Scientist: The target is a bacterial DUF86 domain-containing protein: MDNVKNDAYYIKRLKQDLEFVVTHMKNVDIEELNANEVLLDSMLFRMIQISENAKKLSDEYKLHRGNVPWNAIYGLRNRIVHDYGNVDLNVVFETLKPDIPELLEII

The starting design is an 89-residue minibinder: MEEELRRLLRDAERQADNVENADVKEAFEAAVRYIRFLIENGVNAERAREYRMRFHFRYLALYIDGIPISPEAAEELKRLLRALPRLVR

Modelled complex:
């Protein structure tokens, strides 16, 4: 019973972060994302928060959402230290632009 | 379309077999599972999004966590990332 109440809190936070990403990536193309370090950093930080809040959901909640890739979401770690020249903006863009709206629909 | 998917699958499987870094290997394995699902079930299957997201999040984690990726593996992952959306629609 208590896990359900805790789930409601973390789901609300999770959806808020997902909605934030959807809103701020609206009408943004890859060139705009590349030119806006503040936007990029903000979006990556929200992804880390999404990962942290998803970890706190009960196993019971996640069992009823088997089509969500929970383990992959948990795998995001906070290691944005410097541009090693290997940050692939295509990966970031394809995650933020199409995947996040779809994830919001199924959580 | 299926011929190109099978070509991409062979390339992803080769990389998954040859890459030593476990995290990079896991990203290629996610691509392999995604491509196999598409071949077996069609590119419009409802669950294709689940496999796509698994591949994308595994790949994103490589960059957020700063996992070193060889130029060859990085080129192949980028090639997969660009090619698969065109094949699914």
């Amino acid at each position: 019973m208590d896990n359900v109440k805790n789930d409601a809190y973390y789901i609300k936070r999770l959806k808020q972060d997902l909605e934030f990403v959807v809103t701020h990536m609206k009408n943004v193309d890859i060139e705009e994302l590349n030119a806006n370090e503040v936007l990029l950093d903000s979006m990556l930080f929200r992804m880390i928060q999404i990962s942290e809040n998803a970890k706190k959901l009960s196993d019971e909640y996640k069992l009823h959402r088997g089509n969500v890739p929970w383990n992959a979401i948990y795998g995001l770690r906070n290691r944005i230290v410097h541009d090693y020249g290997n940050v692939d903006l295509n990966v970031v863009f394809e995650t933020l632009k199409p995947d996040i709206p779809e994830l919001l629909e199924i959580i | 379309m299926e011929e190109e998917l099978r070509r991409l699958l062979r390339d992803a499987e080769r990389q998954a077999d040859n890459v030593e870094n476990a995290d990079v290997k896991e990203a290629f394995e996610a691509a392999v599972r995604y491509i196999r699902f598409l071949i077996e079930n069609g590119v419009n299957a409802e669950r294709a999004r689940e496999y796509r997201m698994r591949f994308h999040f595994r790949y994103l984690a490589l960059y957020i966590d700063g996992i070193p990726i060889s130029p060859e593996a990085a080129e192949e992952l980028k090639r997969l990332l660009r090619a698969l959306p065109r094949l699914v629609r």

How does it sit on the target?

Colleague: Mostly through its third helix. The binder's Phe57, Leu60 and Ile64 lie on a nonpolar patch around target Leu76, while its Arg49, Arg52 and His56 face an acidic stretch formed by target Asp99, Glu102 and Glu105. The fourth helix reaches target Asp88 and Val91. However plausible they sound, all the structures and binding effects here are computed, not measured.

Scientist: In the first round, could changing the binder's Met53 to His weaken the interaction?

Colleague: Yes, it is predicted to weaken it greatly. Met53, on the third helix, fits among target Pro69, Asp99, Glu102 and Leu103, and the variant has no reliable placement. A rigid, polar ring probably cannot fill that space as flexible methionine does.

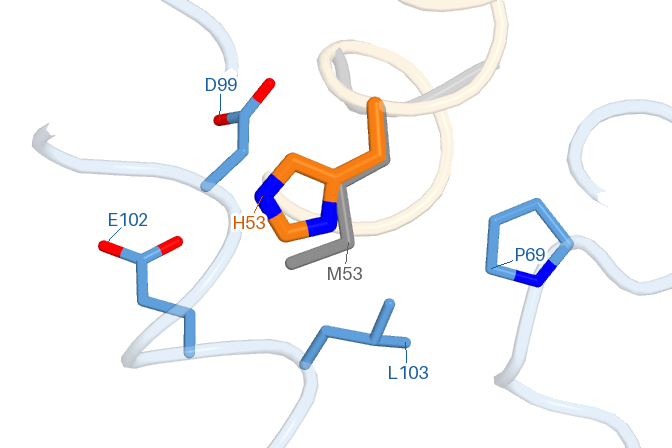
Met53 to His, overlaid on the parent's pose, with the old side chain gray, the new one orange, and target Pro69, Asp99, Glu102 and Leu103 blue. Dashes in these pictures mark polar contacts in a single prediction; the text counts only contacts that most of the models share.

Scientist: Would Arg54 to Phe, next along the helix, make a stronger or a weaker candidate?

Colleague: Weaker, the predictions suggest. Arg54 rests against target Pro69. Aromatic rings often stack well on proline, but this variant's placement is uncertain, so the cause is unclear.

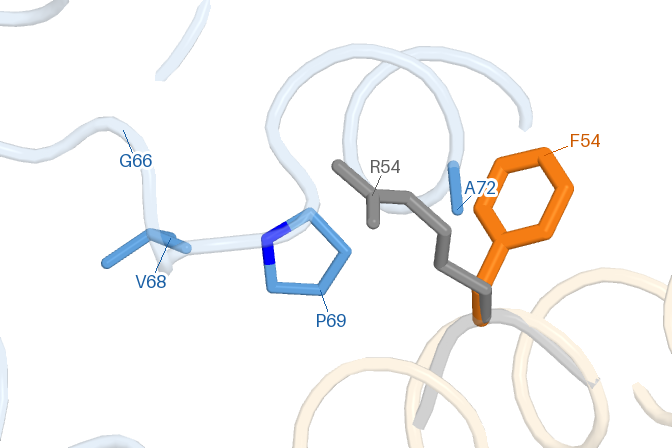
Arg54 to Phe, overlaid on the parent's pose near target Pro69 and Ala72.

Scientist: Where does Leu81 to His stand relative to the parent sequence, the best design so far?

Colleague: About level in predicted binding, so it is not kept. Leu81, on the fourth helix, touches target Val91. Histidine retains that contact, reaches target Glu94 and hydrogen-bonds to target Asn90, so added contacts need not mean improvement.

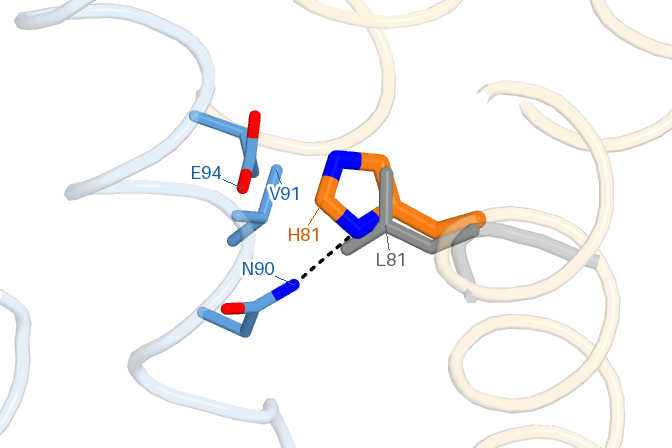
Leu81 to His, beside target Asn90, Val91 and Glu94.

Scientist: Could Leu60 to Gln loosen the binder's hold?

Colleague: Yes, a large loss is expected. Leu60 nestles against target Leu76, Val92 and Thr95, and no dependable pose emerges with glutamine. Burying a polar amide in that largely nonpolar patch is probably costly.

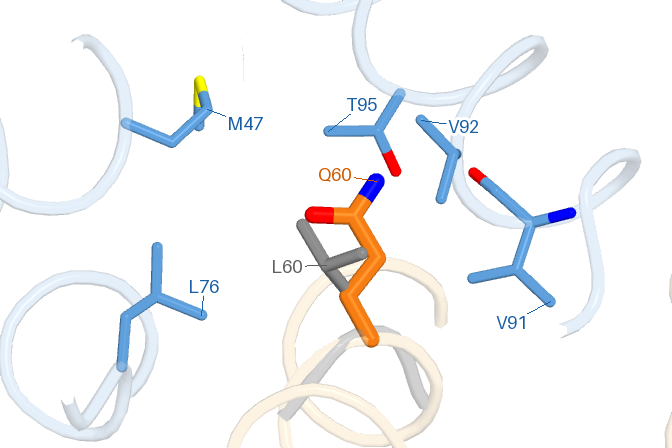
Leu60 to Gln, overlaid on the parent's pose near target Leu76, Val92 and Thr95.

Scientist: Is His56 to Arg likely to bind more strongly or more weakly?

Colleague: More weakly, as modelled. His56 lies against target Asp99 and hydrogen-bonds to it. Arginine offers a complementary charge, yet the variant cannot be placed with confidence; perhaps the side chain is too long.

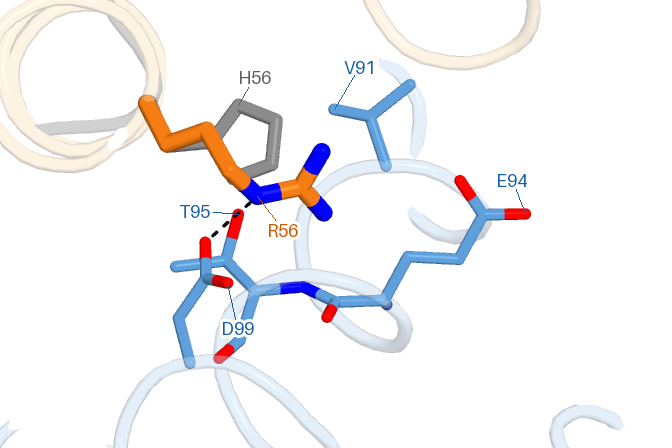
His56 to Arg, near target Glu94, Thr95 and Asp99.

Scientist: How does His56 to Lys together with Phe57 to Val compare with the parent sequence?

Colleague: It falls behind in the predictions, with no settled pose. The pair removes both histidine's bond to target Asp99 and the ring that touches target Met47, Ala72, Ile73, Leu76 and Thr95. Either loss could be responsible.

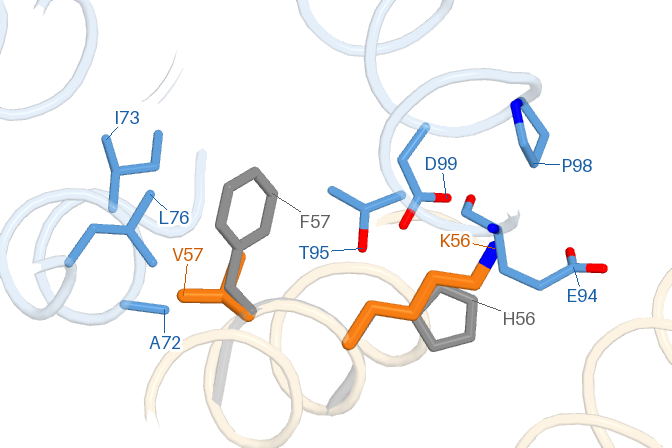
His56 to Lys and Phe57 to Val, overlaid on the parent's pose near target Ile73, Leu76 and Asp99.

Scientist: Might Arg52 to Tyr weaken binding?

Colleague: Yes, severely, by prediction. Arg52 forms salt bridges with target Asp99 and Glu102, and the tyrosine variant finds no convincing position. A neutral ring presumably cannot replace a positive charge between those acids.

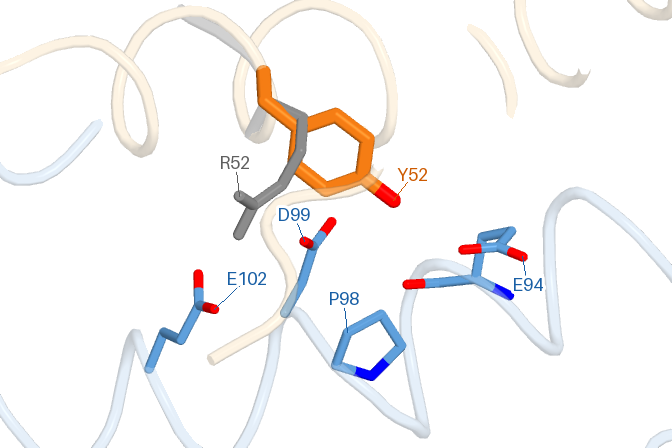
Arg52 to Tyr, overlaid on the parent's pose near target Asp99 and Glu102.

Scientist: Would Arg54 to Glu give a stronger or a weaker candidate?

Colleague: Stronger, as computed, and it becomes the parent sequence. Where arginine leans on target Pro69, glutamate only grazes that residue and Ala72. Elsewhere, the binder's His56, Arg58 and Tyr63 gain contacts with target Glu94, Ala72 and Leu89, respectively. Since phenylalanine fares worse here, simply removing arginine seems insufficient; a smaller, acidic residue may help this arginine-rich helix settle.

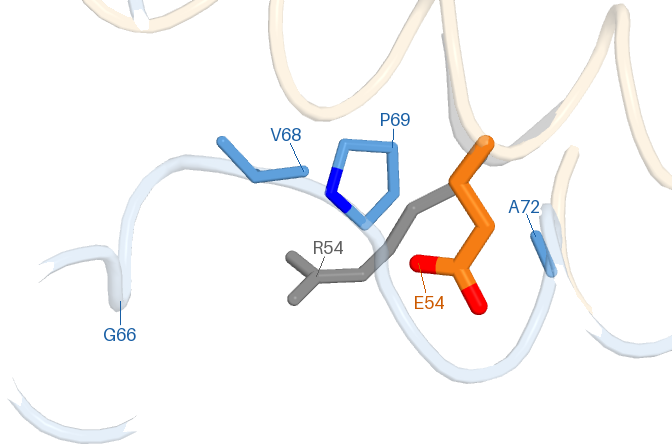
Arg54 to Glu, beside target Pro69 and Ala72.

Scientist: Where does Asp65 to Gln stand against this new parent?

Colleague: Ahead in predicted binding, and it is carried forward. Asp65, at the end of the third helix, makes a salt bridge and a backbone hydrogen bond with target Arg77. Glutamine gives up the charge pairing but still hydrogen-bonds to that arginine and reaches the backbone of target Gly75. Its extra length and ability to donate hydrogen bonds may help, although nearby packing also shifts.

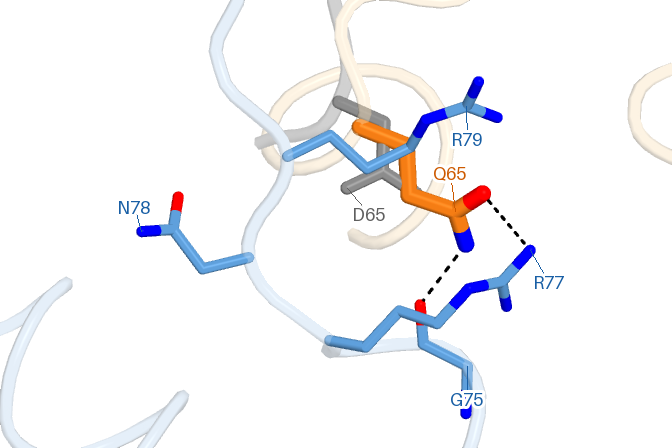
Asp65 to Gln, beside target Gly75 and Arg77.

Scientist: Could Glu50 to Phe weaken the interaction?

Colleague: Unlikely; it is predicted to strengthen it, and it joins the parent sequence. Glu50, early in the third helix, touches only target Asn67, whereas phenylalanine spreads across the target loop of Asn67, Val68 and Pro69. A broad nonpolar face seems to suit that loop. The binder's Arg47 also gains a hydrogen bond to target Asn67.

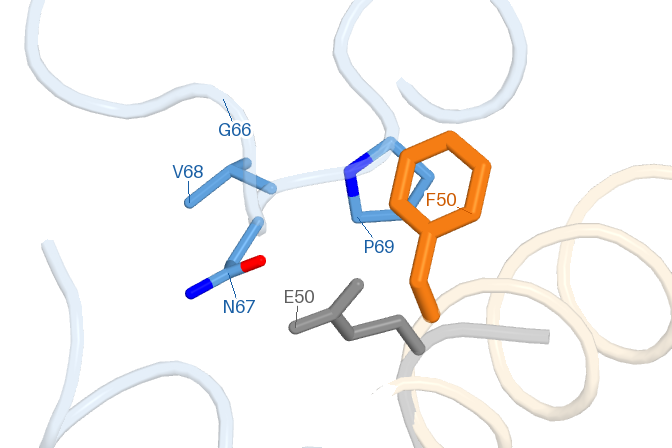
Glu50 to Phe, beside target Asn67, Val68 and Pro69.

Scientist: Is Leu60 to Lys combined with Leu62 to Asp a stronger or a weaker prospect?

Colleague: Far weaker in the modelling, with no trustworthy pose. Lysine brings a charge to where Leu60 meets target Leu76, Val92 and Thr95. Leu62 has no steady target contact, but aspartate could destabilize the binder's helix. This round cannot separate the two effects.

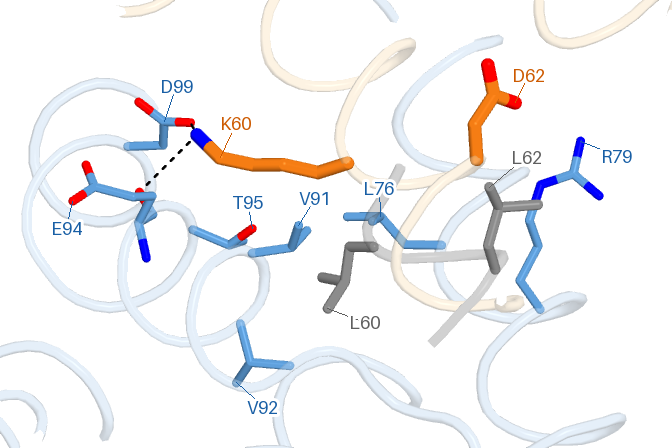
Leu60 to Lys and Leu62 to Asp, with target Leu76, Val92 and Thr95.

Scientist: How does Gln65 to Tyr rank against the parent sequence?

Colleague: Behind it, by prediction. Like glutamine, tyrosine touches and hydrogen-bonds to target Arg77, and it also bonds to the backbone of target Gly75. The contacts do not explain the decline.

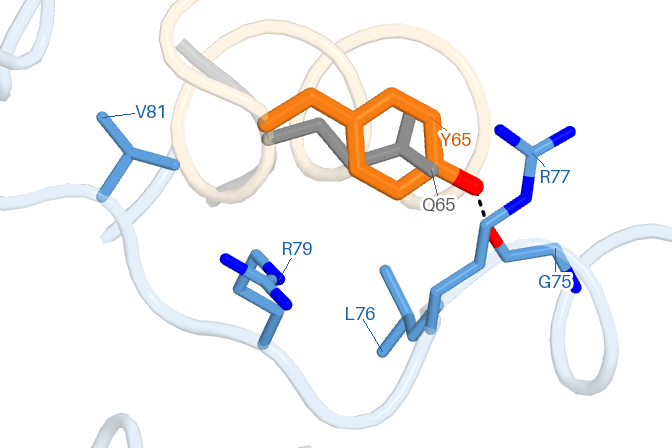
Gln65 to Tyr, beside target Gly75 and Arg77.

Scientist: Could Phe50 to Asn with Ala74 to Leu reduce binding?

Colleague: Yes, the computed drop is large. Asparagine hydrogen-bonds to the backbone of target Asn67 but loses the ring's contacts with target Val68 and Pro69. On the fourth helix, Ala74 just brushes target Asn86, and leucine makes no lasting contact. Uncovering the loop is a plausible cause, though either substitution could contribute.

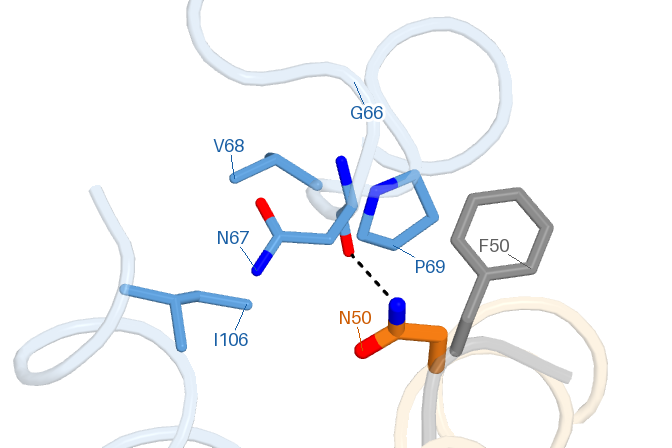
Phe50 to Asn, beside target Asn67, Val68 and Pro69.

Scientist: Would Phe50 to Ile alone be stronger or weaker?

Colleague: Weaker is the prediction. Isoleucine keeps only the contact with target Asn67, missing Val68 and Pro69 in the same loop. Being nonpolar is apparently not enough; the ring's reach and flat shape seem to matter.

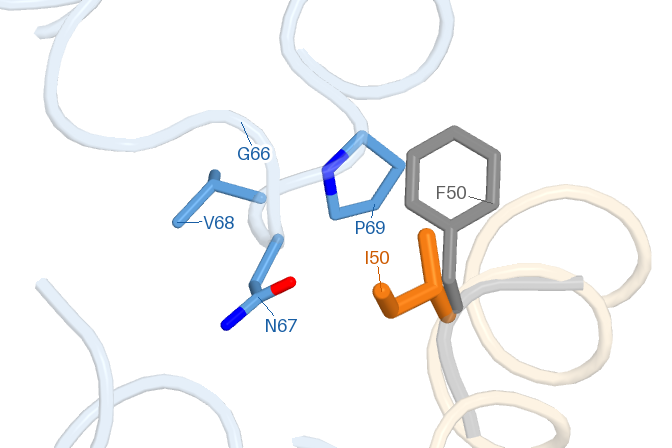
Phe50 to Ile, beside target Asn67, Val68 and Pro69.

Scientist: Where does Ile64 to Val together with Leu81 to Val stand?

Colleague: Ahead of the parent sequence in modelled binding, so both are kept. Val64 retains target Ile48 and Leu76 but loses Leu44, and the binder's Val81 retains target Asn90 and Val91 but loses Glu94. Meanwhile, the binder's Tyr59 and Tyr63 pick up target Asp88 and Asn86, respectively. Smaller side chains may let the binder settle toward that loop, but neither substitution can be credited alone.

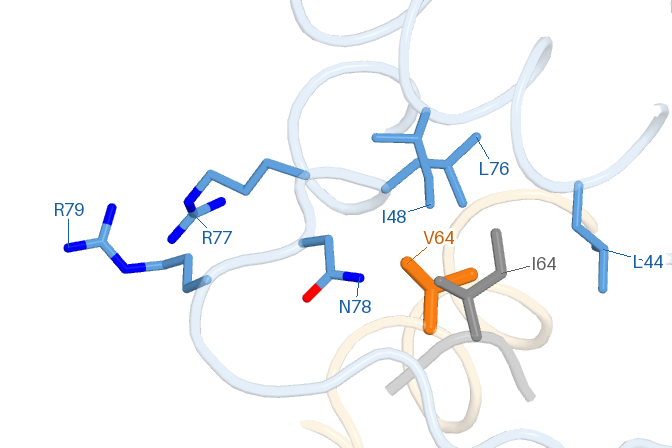
Ile64 to Val, near target Leu44, Ile48 and Leu76.

Scientist: Might Arg52 to His weaken the interaction?

Colleague: Yes, it is expected to weaken it sharply. The salt bridges to target Asp99 and Glu102 give way to a hydrogen bond with Asp99 alone. Histidine is shorter and mostly uncharged, which, together with the tyrosine result, suggests a need for arginine's charge and reach.

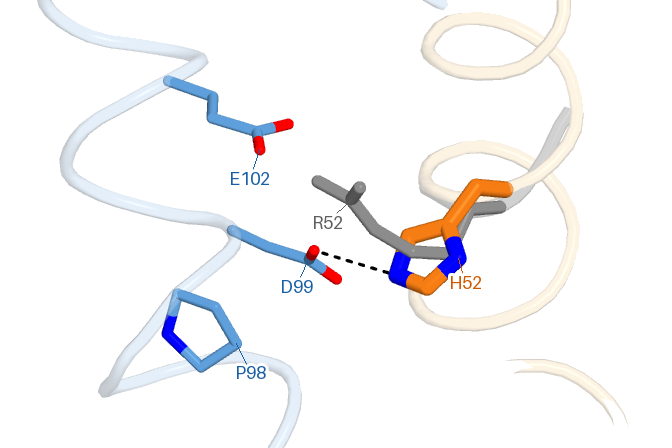
Arg52 to His, near target Asp99 and Glu102.

Scientist: Does Phe57 to Ser make a stronger or a weaker candidate?

Colleague: Much weaker, according to the predictions. Phe57 fills the space among target Met47, Ala72, Ile73, Leu76 and Thr95, and the serine variant has no clear placement. A small, polar side chain probably leaves that nonpolar hollow empty.

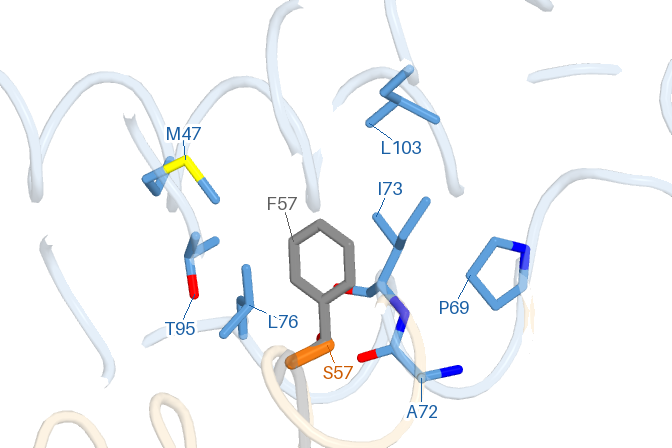
Phe57 to Ser, overlaid on the parent's pose near target Met47, Ile73 and Leu76.

Scientist: How does Tyr59 to Asn with Ala61 to Tyr compare with the parent sequence?

Colleague: It trails in predicted binding. Asn59 still touches target Val91 but loses tyrosine's packing and hydrogen bond with target Asp88. Tyr61 meets target Gly75 and Leu76, just as alanine does. The lost bond or the added bulk could be to blame, or both.

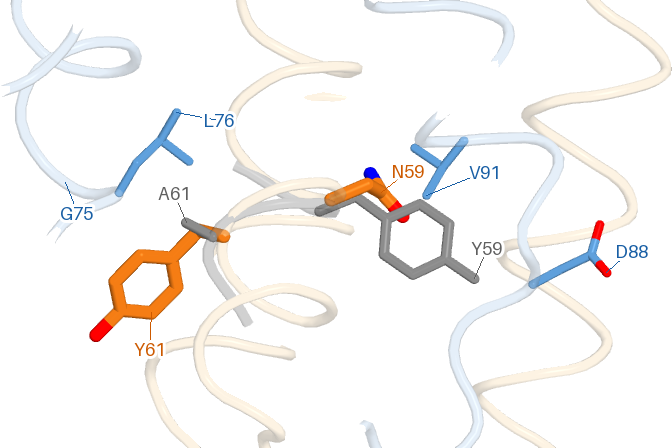
Tyr59 to Asn and Ala61 to Tyr, with target Gly75, Leu76, Asp88 and Val91.

Scientist: Which design comes out best overall?

Colleague: The one carrying Glu50 to Phe, Arg54 to Glu, Ile64 to Val, Asp65 to Gln and Leu81 to Val. It is predicted to bind far better than the starting design, with a confidently modelled interface. Its sequence is: MEEELRRLLRDAERQADNVENADVKEAFEAAVRYIRFLIENGVNAERARFYRMEFHFRYLALYVQGIPISPEAAEELKRLVRALPRLVR

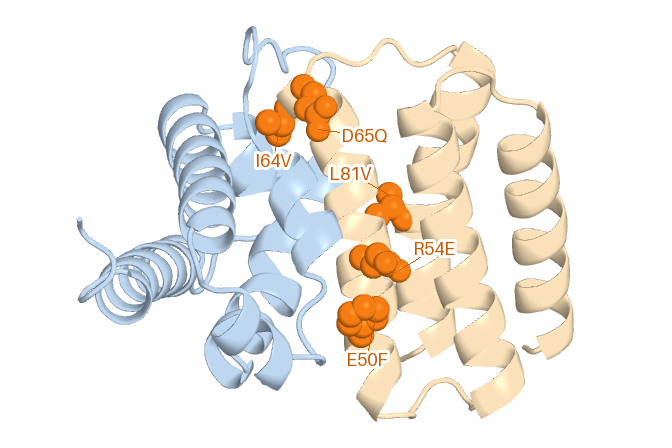
The whole final complex, with the target pale blue, the binder pale orange and the side chains that differ from the start as orange spheres.

Scientist: What does this target want from a binder?

Colleague: The predictions favor a helix with a nonpolar centre: phenylalanine at 57 and leucine at 60 against the patch around target Leu76 and Thr95, and methionine at 53 beside target Pro69. Next to these, they favor arginine at 52 to bridge target Asp99 and Glu102, and histidine at 56 to hydrogen-bond with that aspartate.

Toward the edges, they prefer phenylalanine at 50 over the target loop from Asn67 to Pro69, glutamate over arginine or phenylalanine at 54, and glutamine over aspartate or tyrosine at 65. Valines at binder positions 64 and 81 are favored as a pair, as is keeping tyrosine at 59 with alanine at 61.

The changes to avoid are those with the largest predicted losses, chiefly polar replacements at 53, 57 or 60 and the removal of the positive charge at 52. Giving up the ring at 50 is also disfavored, and an extra hydrogen bond is no guarantee of a better design.